# Editing a nanobody against an aminoglycoside phosphotransferase

The target is an aminoglycoside phosphotransferase from an unclassified Richelia.

Target sequence: MPKIEVYERIAKTVLNQYALVDEKIQFLGHSENVTFFVETATEKFLLRIHQPISVSTDKQWQRPDIIESELLWLTALHRHTDIVVQEPVQNQQGKWITQIIENDTLNILYCSLLHWIDGNISETRANIATSLPTRLTNGSIAST

Starting nanobody, numbered sequentially along the chain: EVQLVESGGGLVQAGGSLRLSCVASGITLNGGATAWYRQPPGNERDWVATIFSEGTFYADSVKGRFTVSRDNAKNTLYLQMNSLEPEDTATYYCWDNGSGIWGQGTLVTVSS

Structure prediction before any mutation:
């Protein structure tokens, strides 16, 4: 149906900017982000397309700054604590955020790629991407 | 032939419950993500819930009221819908990511 195929094209285009080989994608859901499971022969990831289901009047340039702050926070948690988080992945340009223009609307979309955490992931953890960063993005980070 | 067949739709009062089923033939649902979508009258098809080997995911509008599940022995996807609201009125479709196949849909009507 119409919307899945659009996001699948966007996801494939975004993933071309990462050093992945023979990746397969599976649509997971759309709430705060459009999310895909991404799998190669050796690795698993979560792709996030930062487009909430609700229309927002916030300027998109503010969202890249908020998204990047979240990704830096995740990286710090991964490197300096025992907290289990989905570690961010840099694209081939060394950036945490990948920018793409959606062909149908010409809107700029921002995307991020995170390592997947194996195991019995609950709906809360999977839908949020991580227990800390998503809550900060939805409430605390947006307020700051 | 690969088919997805939904059933369990009908007319229900607001606050009621329904359980939808999606029976697959020609493919195995347990191998990938499978999902429920719904199309309200005169609107586009919207994502409702996904079940996947690594977890379940729900649209905000149904979270806490709907539960997606899968019975591997019966090759069947389920959607338990509780606390139904008139806004839940739609044709419900199941979708399999691996095959890209949609079912024919089952109509749910929630009266106020």
């Amino acid at each position: 149906m119409p919307k899945i195929e659009v996001y699948e094209r966007i996801a494939k285009t975004v993933l071309n900017q990462y050093a992945l080989v023979d990746e397969k994608i599976q649509f997971l859901g759309h709430s705060e982000n459009v999310t895909f499971f991404v799998e190669t022969a050796t690795e698993k990831f979560l792709l996030r397309i930062h487009q909430p289901i609700s229309v927002s009047t916030d300027k998109q340039w503010q969202r890249p700054d908020i998204i990047e702050s979240e990704l830096l926070w995740l990286t710090a948690l991964h490197r300096h604590t025992d907290i289990v988080v989905q570690e961010p992945v840099q694209n081939q340009q060394g950036k945490w955020i990948t920018q793409i223009i959606e062909n149908d609307t010409l809107n700029i979309l921002y995307c991020s790629l995170l390592h997947w955490i194996d195991g019995n992931i609950s709906e809360t953890r999977a839908n949020i991407a991580t227990s800390l960063p998503t809550r900060l993005t939805n409430g605390s980070i947006a307020s700051t | 032939e690969v088919q997805l067949v939904e059933s369990g739709g009908g007319l229900v009062q607001a606050g009621g419950s329904l359980r939808l089923s999606c029976v697959a033939s020609g493919i195995t649902l347990n191998g990938g993500a499978t999902a429920w979508y719904r199309q309200p009258p005169g609107n586009e098809r919207d994502w409702v819930a996904t079940i996947f080997s690594e977890g379940t995911f729900y649209a905000d509008s149904v979270k806490g009221r709907f539960t997606v599940s899968r019975d591997n022995a019966k090759n069947t996807l389920y959607l338990q819908m509780n606390s139904l609201e008139p806004e839940d009125t739609a044709t419900y479709y199941c979708w399999d990511n691996g095959s890209g196949i949609w079912g024919q849909g089952t109509l749910v009507t929630v009266s106020s």

Every structure and every judgment of binding here comes from computation rather than experiment.

## CDR2 and the target's strands

What happens when F57L shrinks an aromatic side chain in the binder's CDR2? The variant ranks worse, so the starting sequence remains the working design. The binder's Phe57 rests against the target's Leu28, whereas with leucine there is no reliable predicted pose. Leucine is still hydrophobic, which suggests that the size or flat shape of the ring matters too.

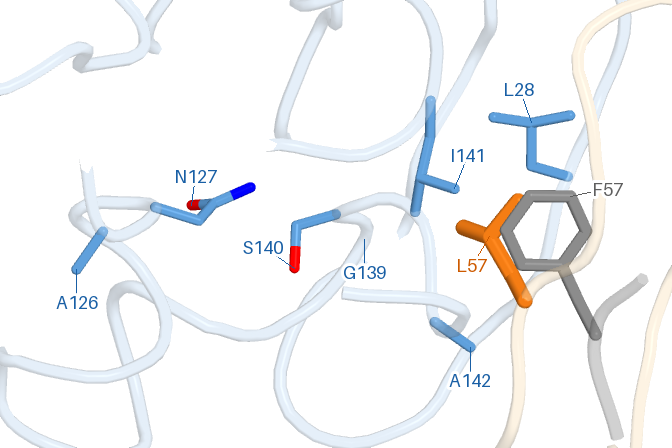
F57L is shown with the old side chain in gray, the new one in orange and target residues, including Leu28, Ala126 and Asn127, in blue. These views use one predicted model apiece and draw its polar contacts as dashes; only those that persist from model to model count as bonds in the text.

How does S53R, which puts a long, positive side chain into CDR2, fare? It ranks better and becomes the working design. Ser53 has no consistent partner, but Arg53 forms a salt bridge with the target's Glu39 and lies against Trp116, although it also nears the like charge of Lys44.

The pose shifts: the binder's Glu54 gives up its salt bridge to Lys44 and its contact with Trp116 and meets Gly119, while the binder's Ala33 stops packing against Gln26. Reaching Glu39 plausibly helps outweigh these losses.

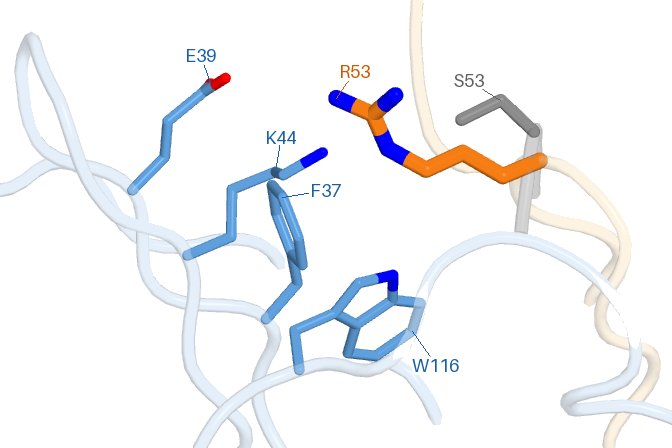
S53R is shown with the target's Phe37, Glu39, Lys44 and Trp116.

What does T50W, a much bulkier residue in CDR2, do? This round ranks far worse, and threonine stays. The binder's Thr50 both presses against the target's Leu28 and hydrogen-bonds to its backbone. The tryptophan variant cannot be placed with confidence, probably because it removes the bonding hydroxyl and brings a large ring into a close-fitting spot.

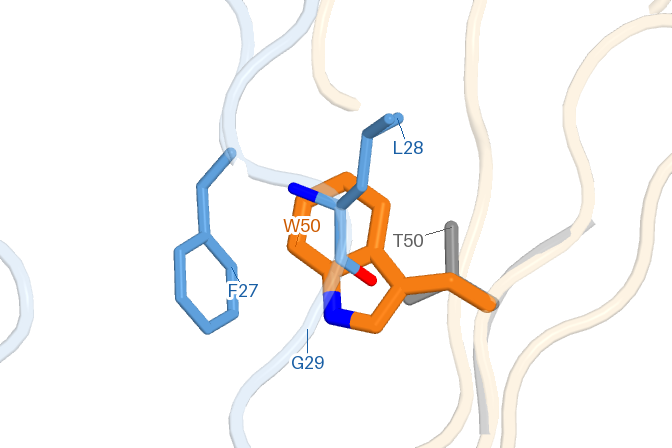
T50W is laid onto the earlier design's pose beside the target's Phe27, Leu28 and Gly29.

## The rim of the interface

Does a negative charge in CDR3, from G98E, make a difference? The ranking is about the same, and the edit is not kept. Neither glycine nor glutamate holds a lasting contact with the target, so the charge appears to have no partner. Elsewhere, the binder's Glu54 loses its contact with the target's Gly119, at little apparent cost.

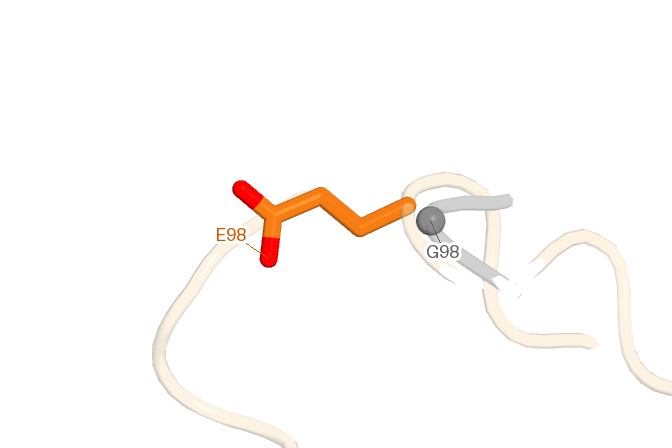
G98E is shown with no target residue close enough to draw.

And Y58L, which trades a CDR2 ring for a branched chain? It ranks level with the working design, which keeps Tyr58. The tyrosine only grazes the target's Ser31, and leucine finds no regular partner. This ring seems to contribute little to the interface, even though it directly follows the binder's Phe57.

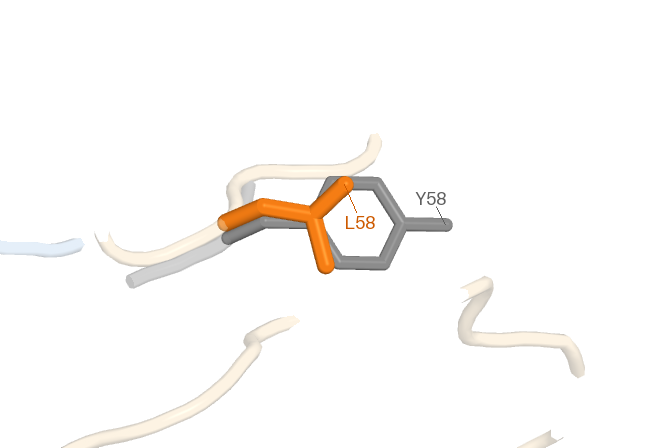
Y58L is shown with no target residue within drawing range.

## CDR2 around the target's Leu28 and Trp116

What follows when T50K places a flexible, charged chain in CDR2? The design ranks far worse, and the edit is dropped. Thr50's packing and backbone hydrogen bond at the target's Leu28 give way to an uncertain pose. Lysine and tryptophan differ greatly in chemistry but are both larger than threonine, so the likely lesson is that this spot suits a short side chain with a well-placed hydroxyl.

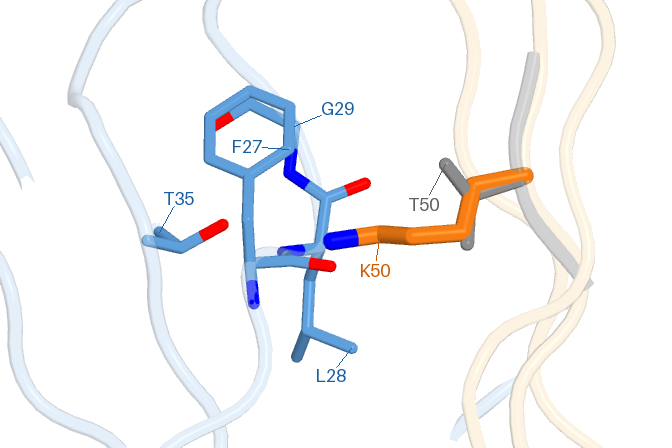
T50K is laid onto the earlier design's pose near the target's Phe27, Leu28, Gly29 and Thr35.

How does methionine compare with phenylalanine in the CDR2 edit F57M? It ranks far worse, leaving Phe57 in place. The ring leans on the target's Leu28, and without it no dependable arrangement of the complex emerges. Methionine is hydrophobic and has the reach, but its flexible chain may be a poor substitute for a rigid, flat face.

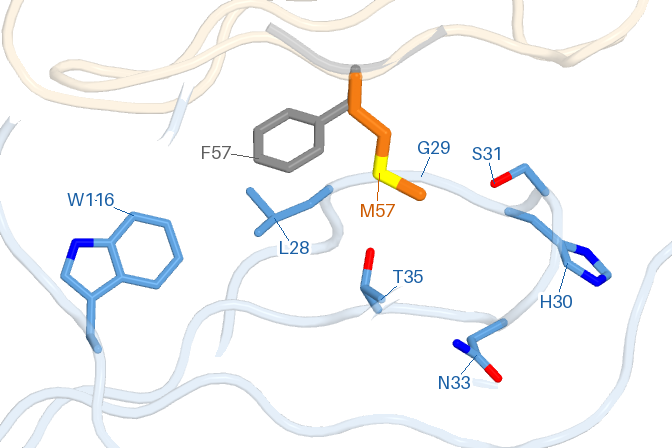
F57M is laid onto the earlier design's pose among target residues including Leu28, Ser31, Thr35 and Trp116.

What comes of giving a CDR2 glycine an acidic side chain with G55E? The variant ranks about the same and is set aside. Gly55 makes only glancing contact with the target's Ile121, while Glu55 lies against Trp116. Any gain from that packing may be offset by holding a charge near a largely nonpolar patch.

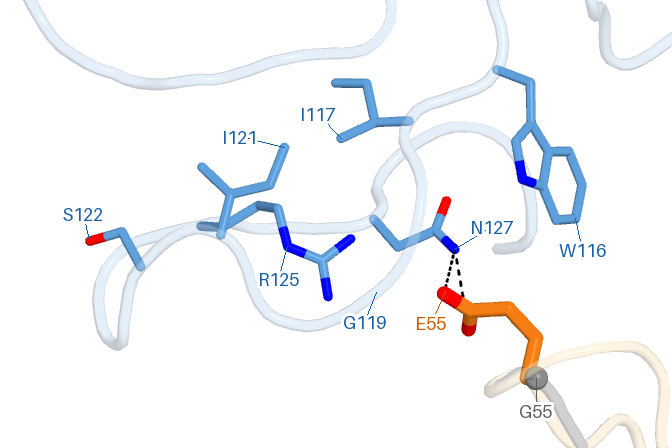
G55E is shown with target residues including Trp116, Gly119 and Ile121.

What if the same position takes an aromatic ring, through G55Y? This edit ranks better and joins S53R in the working design. Where glycine only brushes the target's Ile121, Tyr55 settles against Trp116, Gly119 and Ile121 and hydrogen-bonds to the backbone of Gly119.

The pose also shifts, bringing the binder's Arg53 against the target's Phe37 and the binder's Trp95 against Ile4, while the binder's Asn97 bonds to the backbone of Phe27. Tyrosine's broad ring and polar tip seem well matched to this patch, though the wider adjustment may share in the gain.

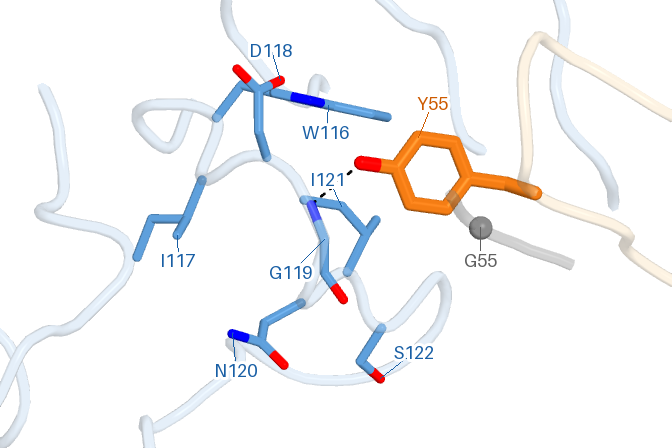
G55Y is shown beside the target's stretch from Trp116 to Ser122.

Where does F52V, a smaller hydrophobic residue in CDR2, leave the design? It ranks far worse, so Phe52 is retained. That ring sits among the target's Gln26, Leu28, Phe37 and Trp116, and the valine variant has no trustworthy pose. Valine is probably too short to span these residues.

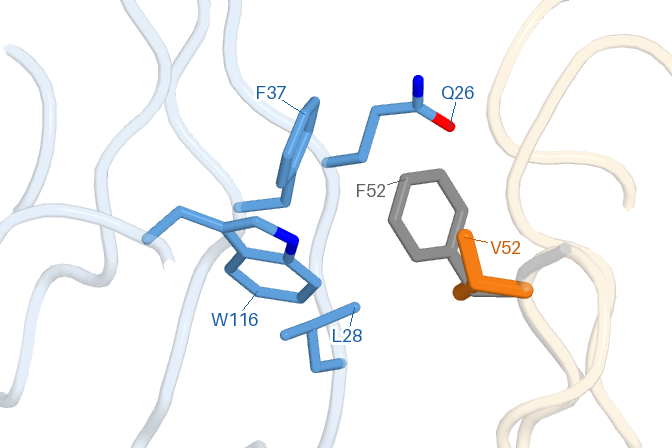
F52V is laid onto the earlier design's pose with the target's Gln26, Leu28, Phe37 and Trp116.

How does a small amide serve in CDR2 when the edit is Y55N? The result ranks worse, and tyrosine stays. Asn55 touches the target's Ile121 and hydrogen-bonds to its backbone, but lacks tyrosine's contacts with Trp116 and Gly119. The binder's Asn97 also loses its bond to the backbone of Phe27. A substitute hydrogen bond apparently cannot make up for the surface that the ring covers.

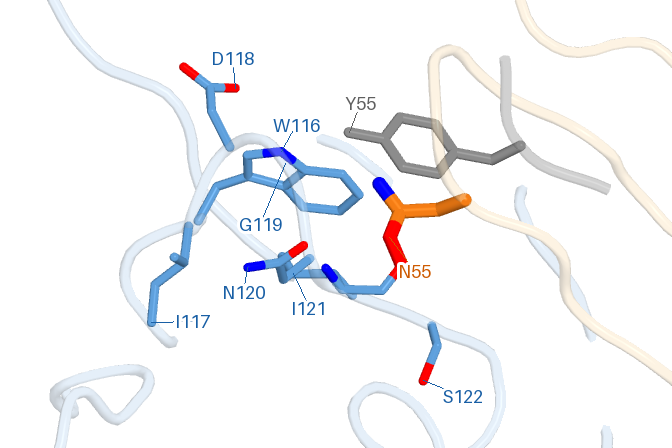
Y55N is shown with target residues including Trp116, Gly119 and Ile121.

What is the effect of exchanging one CDR2 ring for another with F57H? This round ranks far worse and is not carried forward. In the working design, Phe57 now lies against the target's Glu123 as well as Leu28, whereas the histidine variant's placement is uncertain. Histidine is flat but smaller and more polar, which suggests that aromatic character alone is not enough.

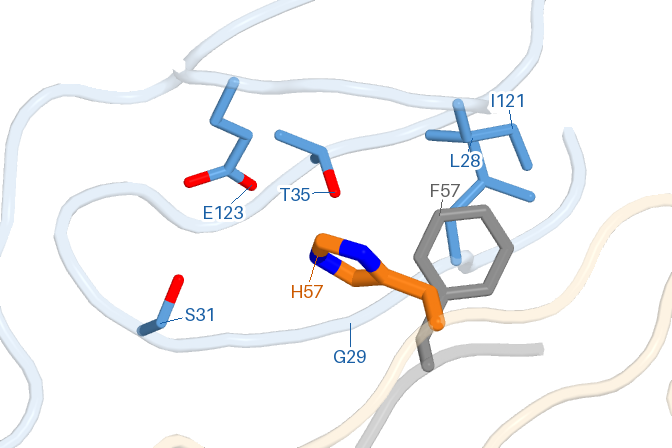
F57H is shown with target residues including Leu28, Ser31, Ile121 and Glu123.

What about a positive charge at that position, from F57K? It too ranks far worse, and Phe57 remains. Lysine could in principle pair with the target's Glu123, but the ring's contacts with that residue and Leu28 are replaced by no convincing pose at all. Taken together, leucine, methionine, histidine and lysine point to a need for a side chain that is both flat and nonpolar.

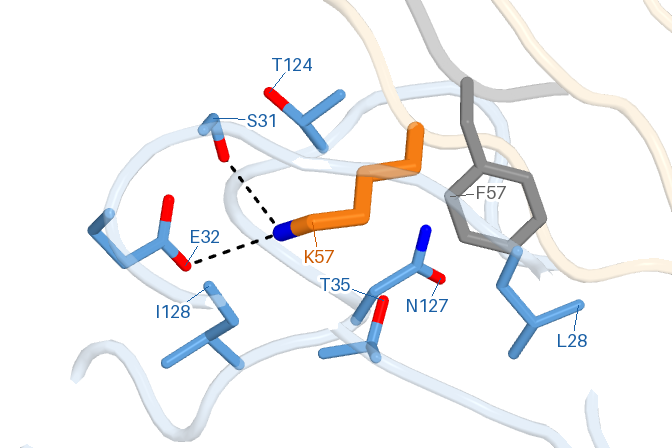
F57K is shown with target residues including Leu28, Ser31, Glu32 and Thr35.

What does adding a hydroxyl to a CDR2 ring, as F52Y does, bring? The variant ranks far worse and is discarded. Phe52 nestles against the target's Gln26, Leu28, Phe37 and Trp116, yet with tyrosine the prediction does not settle on a pose. The hydroxyl may lack room or a bonding partner there. Alongside the valine result, this implies a site closely fitted to phenylalanine.

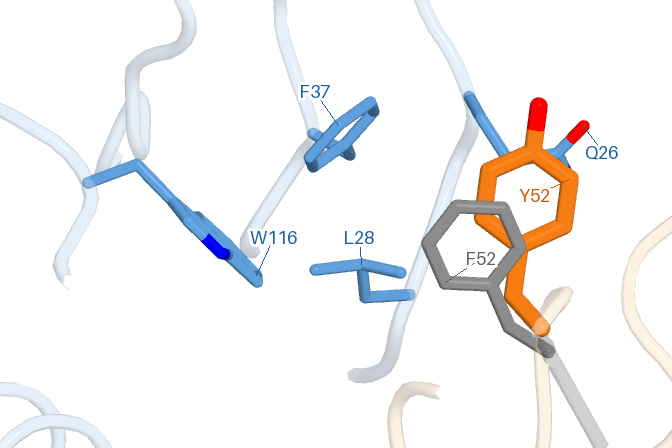
F52Y is shown with the target's Gln26, Leu28, Phe37 and Trp116.

How does the design respond to Y55D, a short acid in CDR2? It ranks worse, so the working design keeps Tyr55. In place of tyrosine's broad packing and backbone hydrogen bond, Asp55 only skims the target's Trp116, Gly119 and Ser122.

The binder gains a salt bridge from its Arg53 to Asp118 and a contact from its Asp60 to Ser31. However, its Phe52, Arg53 and Trp95 part from the target's Gln26, Phe37 and Ile4, respectively. As with asparagine, lost packing seems to outweigh new polar contacts.

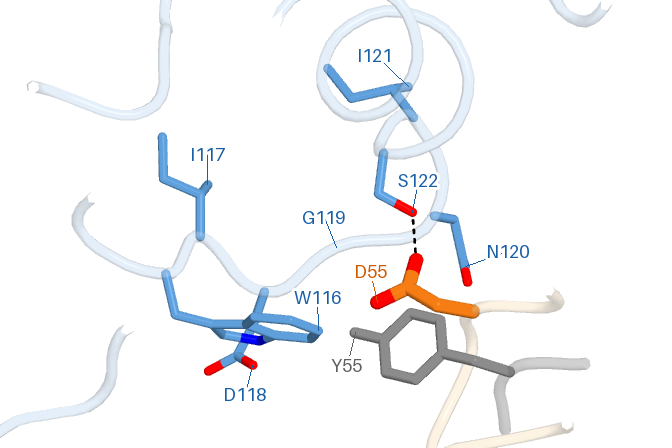
Y55D is shown beside the target's residues Trp116 through Ser122.

## The loops near the target's Gln26 and Glu123

What changes when N97D turns a CDR3 amide into an acid? The ranking hardly moves, and Asn97 stays. Asparagine rests on the target's Gln26 and hydrogen-bonds to the backbone of Phe27, while aspartate bonds to Gln26 instead.

As the pose shifts, the binder's Tyr55 gains a hydrogen bond to Lys44 and its Phe57 meets Trp116. In exchange, its Ala33 loses a backbone hydrogen bond to Gln26, its Trp47 leaves Phe27 and its Phe52 leaves Trp116. These gains and losses appear to cancel.

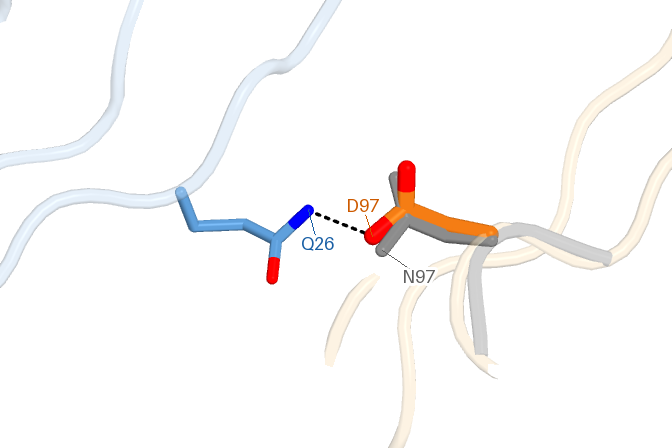
N97D is shown near the target's Gln26, with the old binder laid onto the new pose.

What does a hydroxyl in CDR1, introduced by A33S, do? The edit ranks better and enters the working design. Ser33 keeps alanine's packing and backbone hydrogen bond with the target's Gln26 and adds a bond to the backbone of Phe27. Elsewhere, the binder's Asn97 gains a hydrogen bond to Glu8, and its Phe52 loses contact with Trp116. Serine probably helps by reaching a backbone partner with very little added bulk.

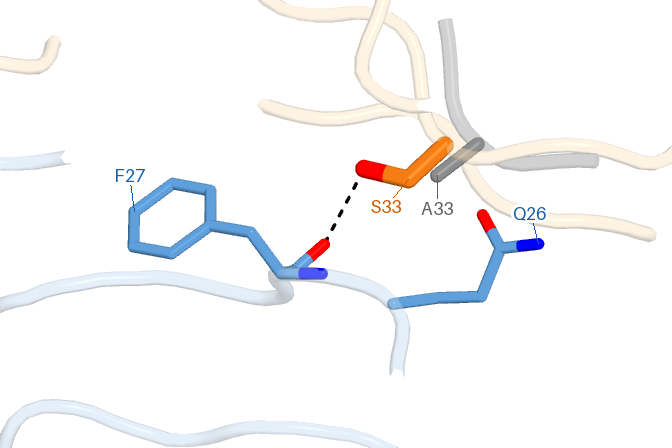
A33S is shown with the target's Gln26 and Phe27.

How does Y58N, a smaller polar residue in CDR2, compare? It ranks about the same and is not adopted. Tyrosine and asparagine each make only faint contact with the target's Glu123. As with leucine, the result suggests that this position lies at the margin of the interface.

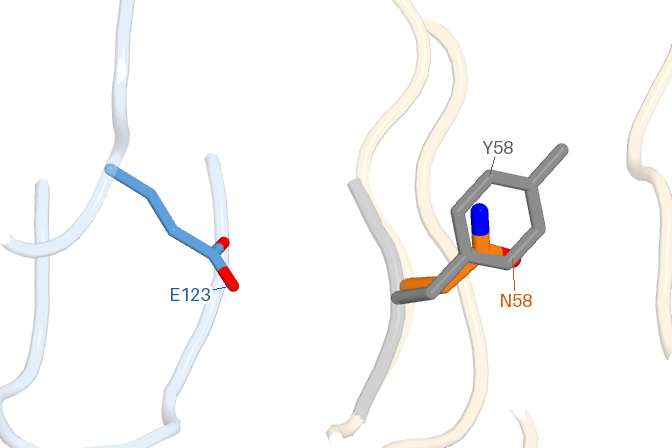
Y58N is shown with the target's Glu123.

## The whole interface

The best design carries A33S, S53R and G55Y. It ranks far better than the start, and its interface is predicted with confidence.

Final sequence: EVQLVESGGGLVQAGGSLRLSCVASGITLNGGSTAWYRQPPGNERDWVATIFREYTFYADSVKGRFTVSRDNAKNTLYLQMNSLEPEDTATYYCWDNGSGIWGQGTLVTVSS

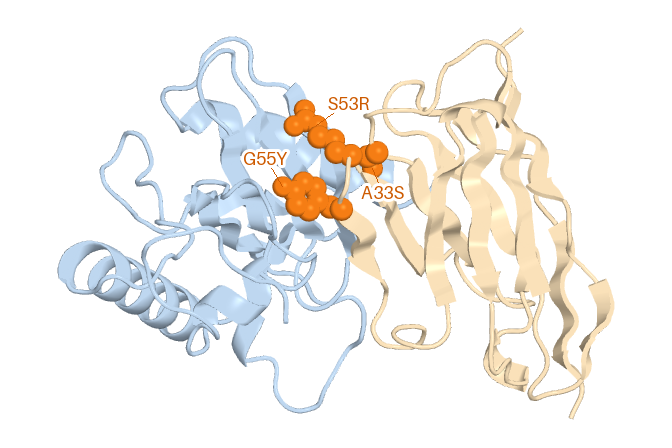
The final complex is shown with the target in pale blue, the binder in pale orange and the side chains changed by A33S, S53R and G55Y as orange spheres.

The predictions favor a binder that fits closely around the target's Leu28, with a short, hydrogen-bonding threonine at position 50 and phenylalanines at 52 and 57. Nearby, the binder's Trp47 covers the target's Phe27, Gly29 and His30, its Trp95 meets Ile4 and Phe27, and its Glu44 pairs with Lys3, though no round tests these binder positions.

Around that core, predicted binding benefits from a small hydroxyl at position 33 for the target's Phe27 backbone, an arginine at 53 that reaches Glu39, and a tyrosine at 55 that covers Trp116 and Ile121 while bonding to the Gly119 backbone. Binder positions 58, 97 and 98 tolerate the edits tried without gaining from them. The predictions argue against long or bulky residues at 50, a smaller side chain or an added hydroxyl at 52, short polar replacements for the tyrosine at 55, and aliphatic, polar or charged substitutes for the ring at 57.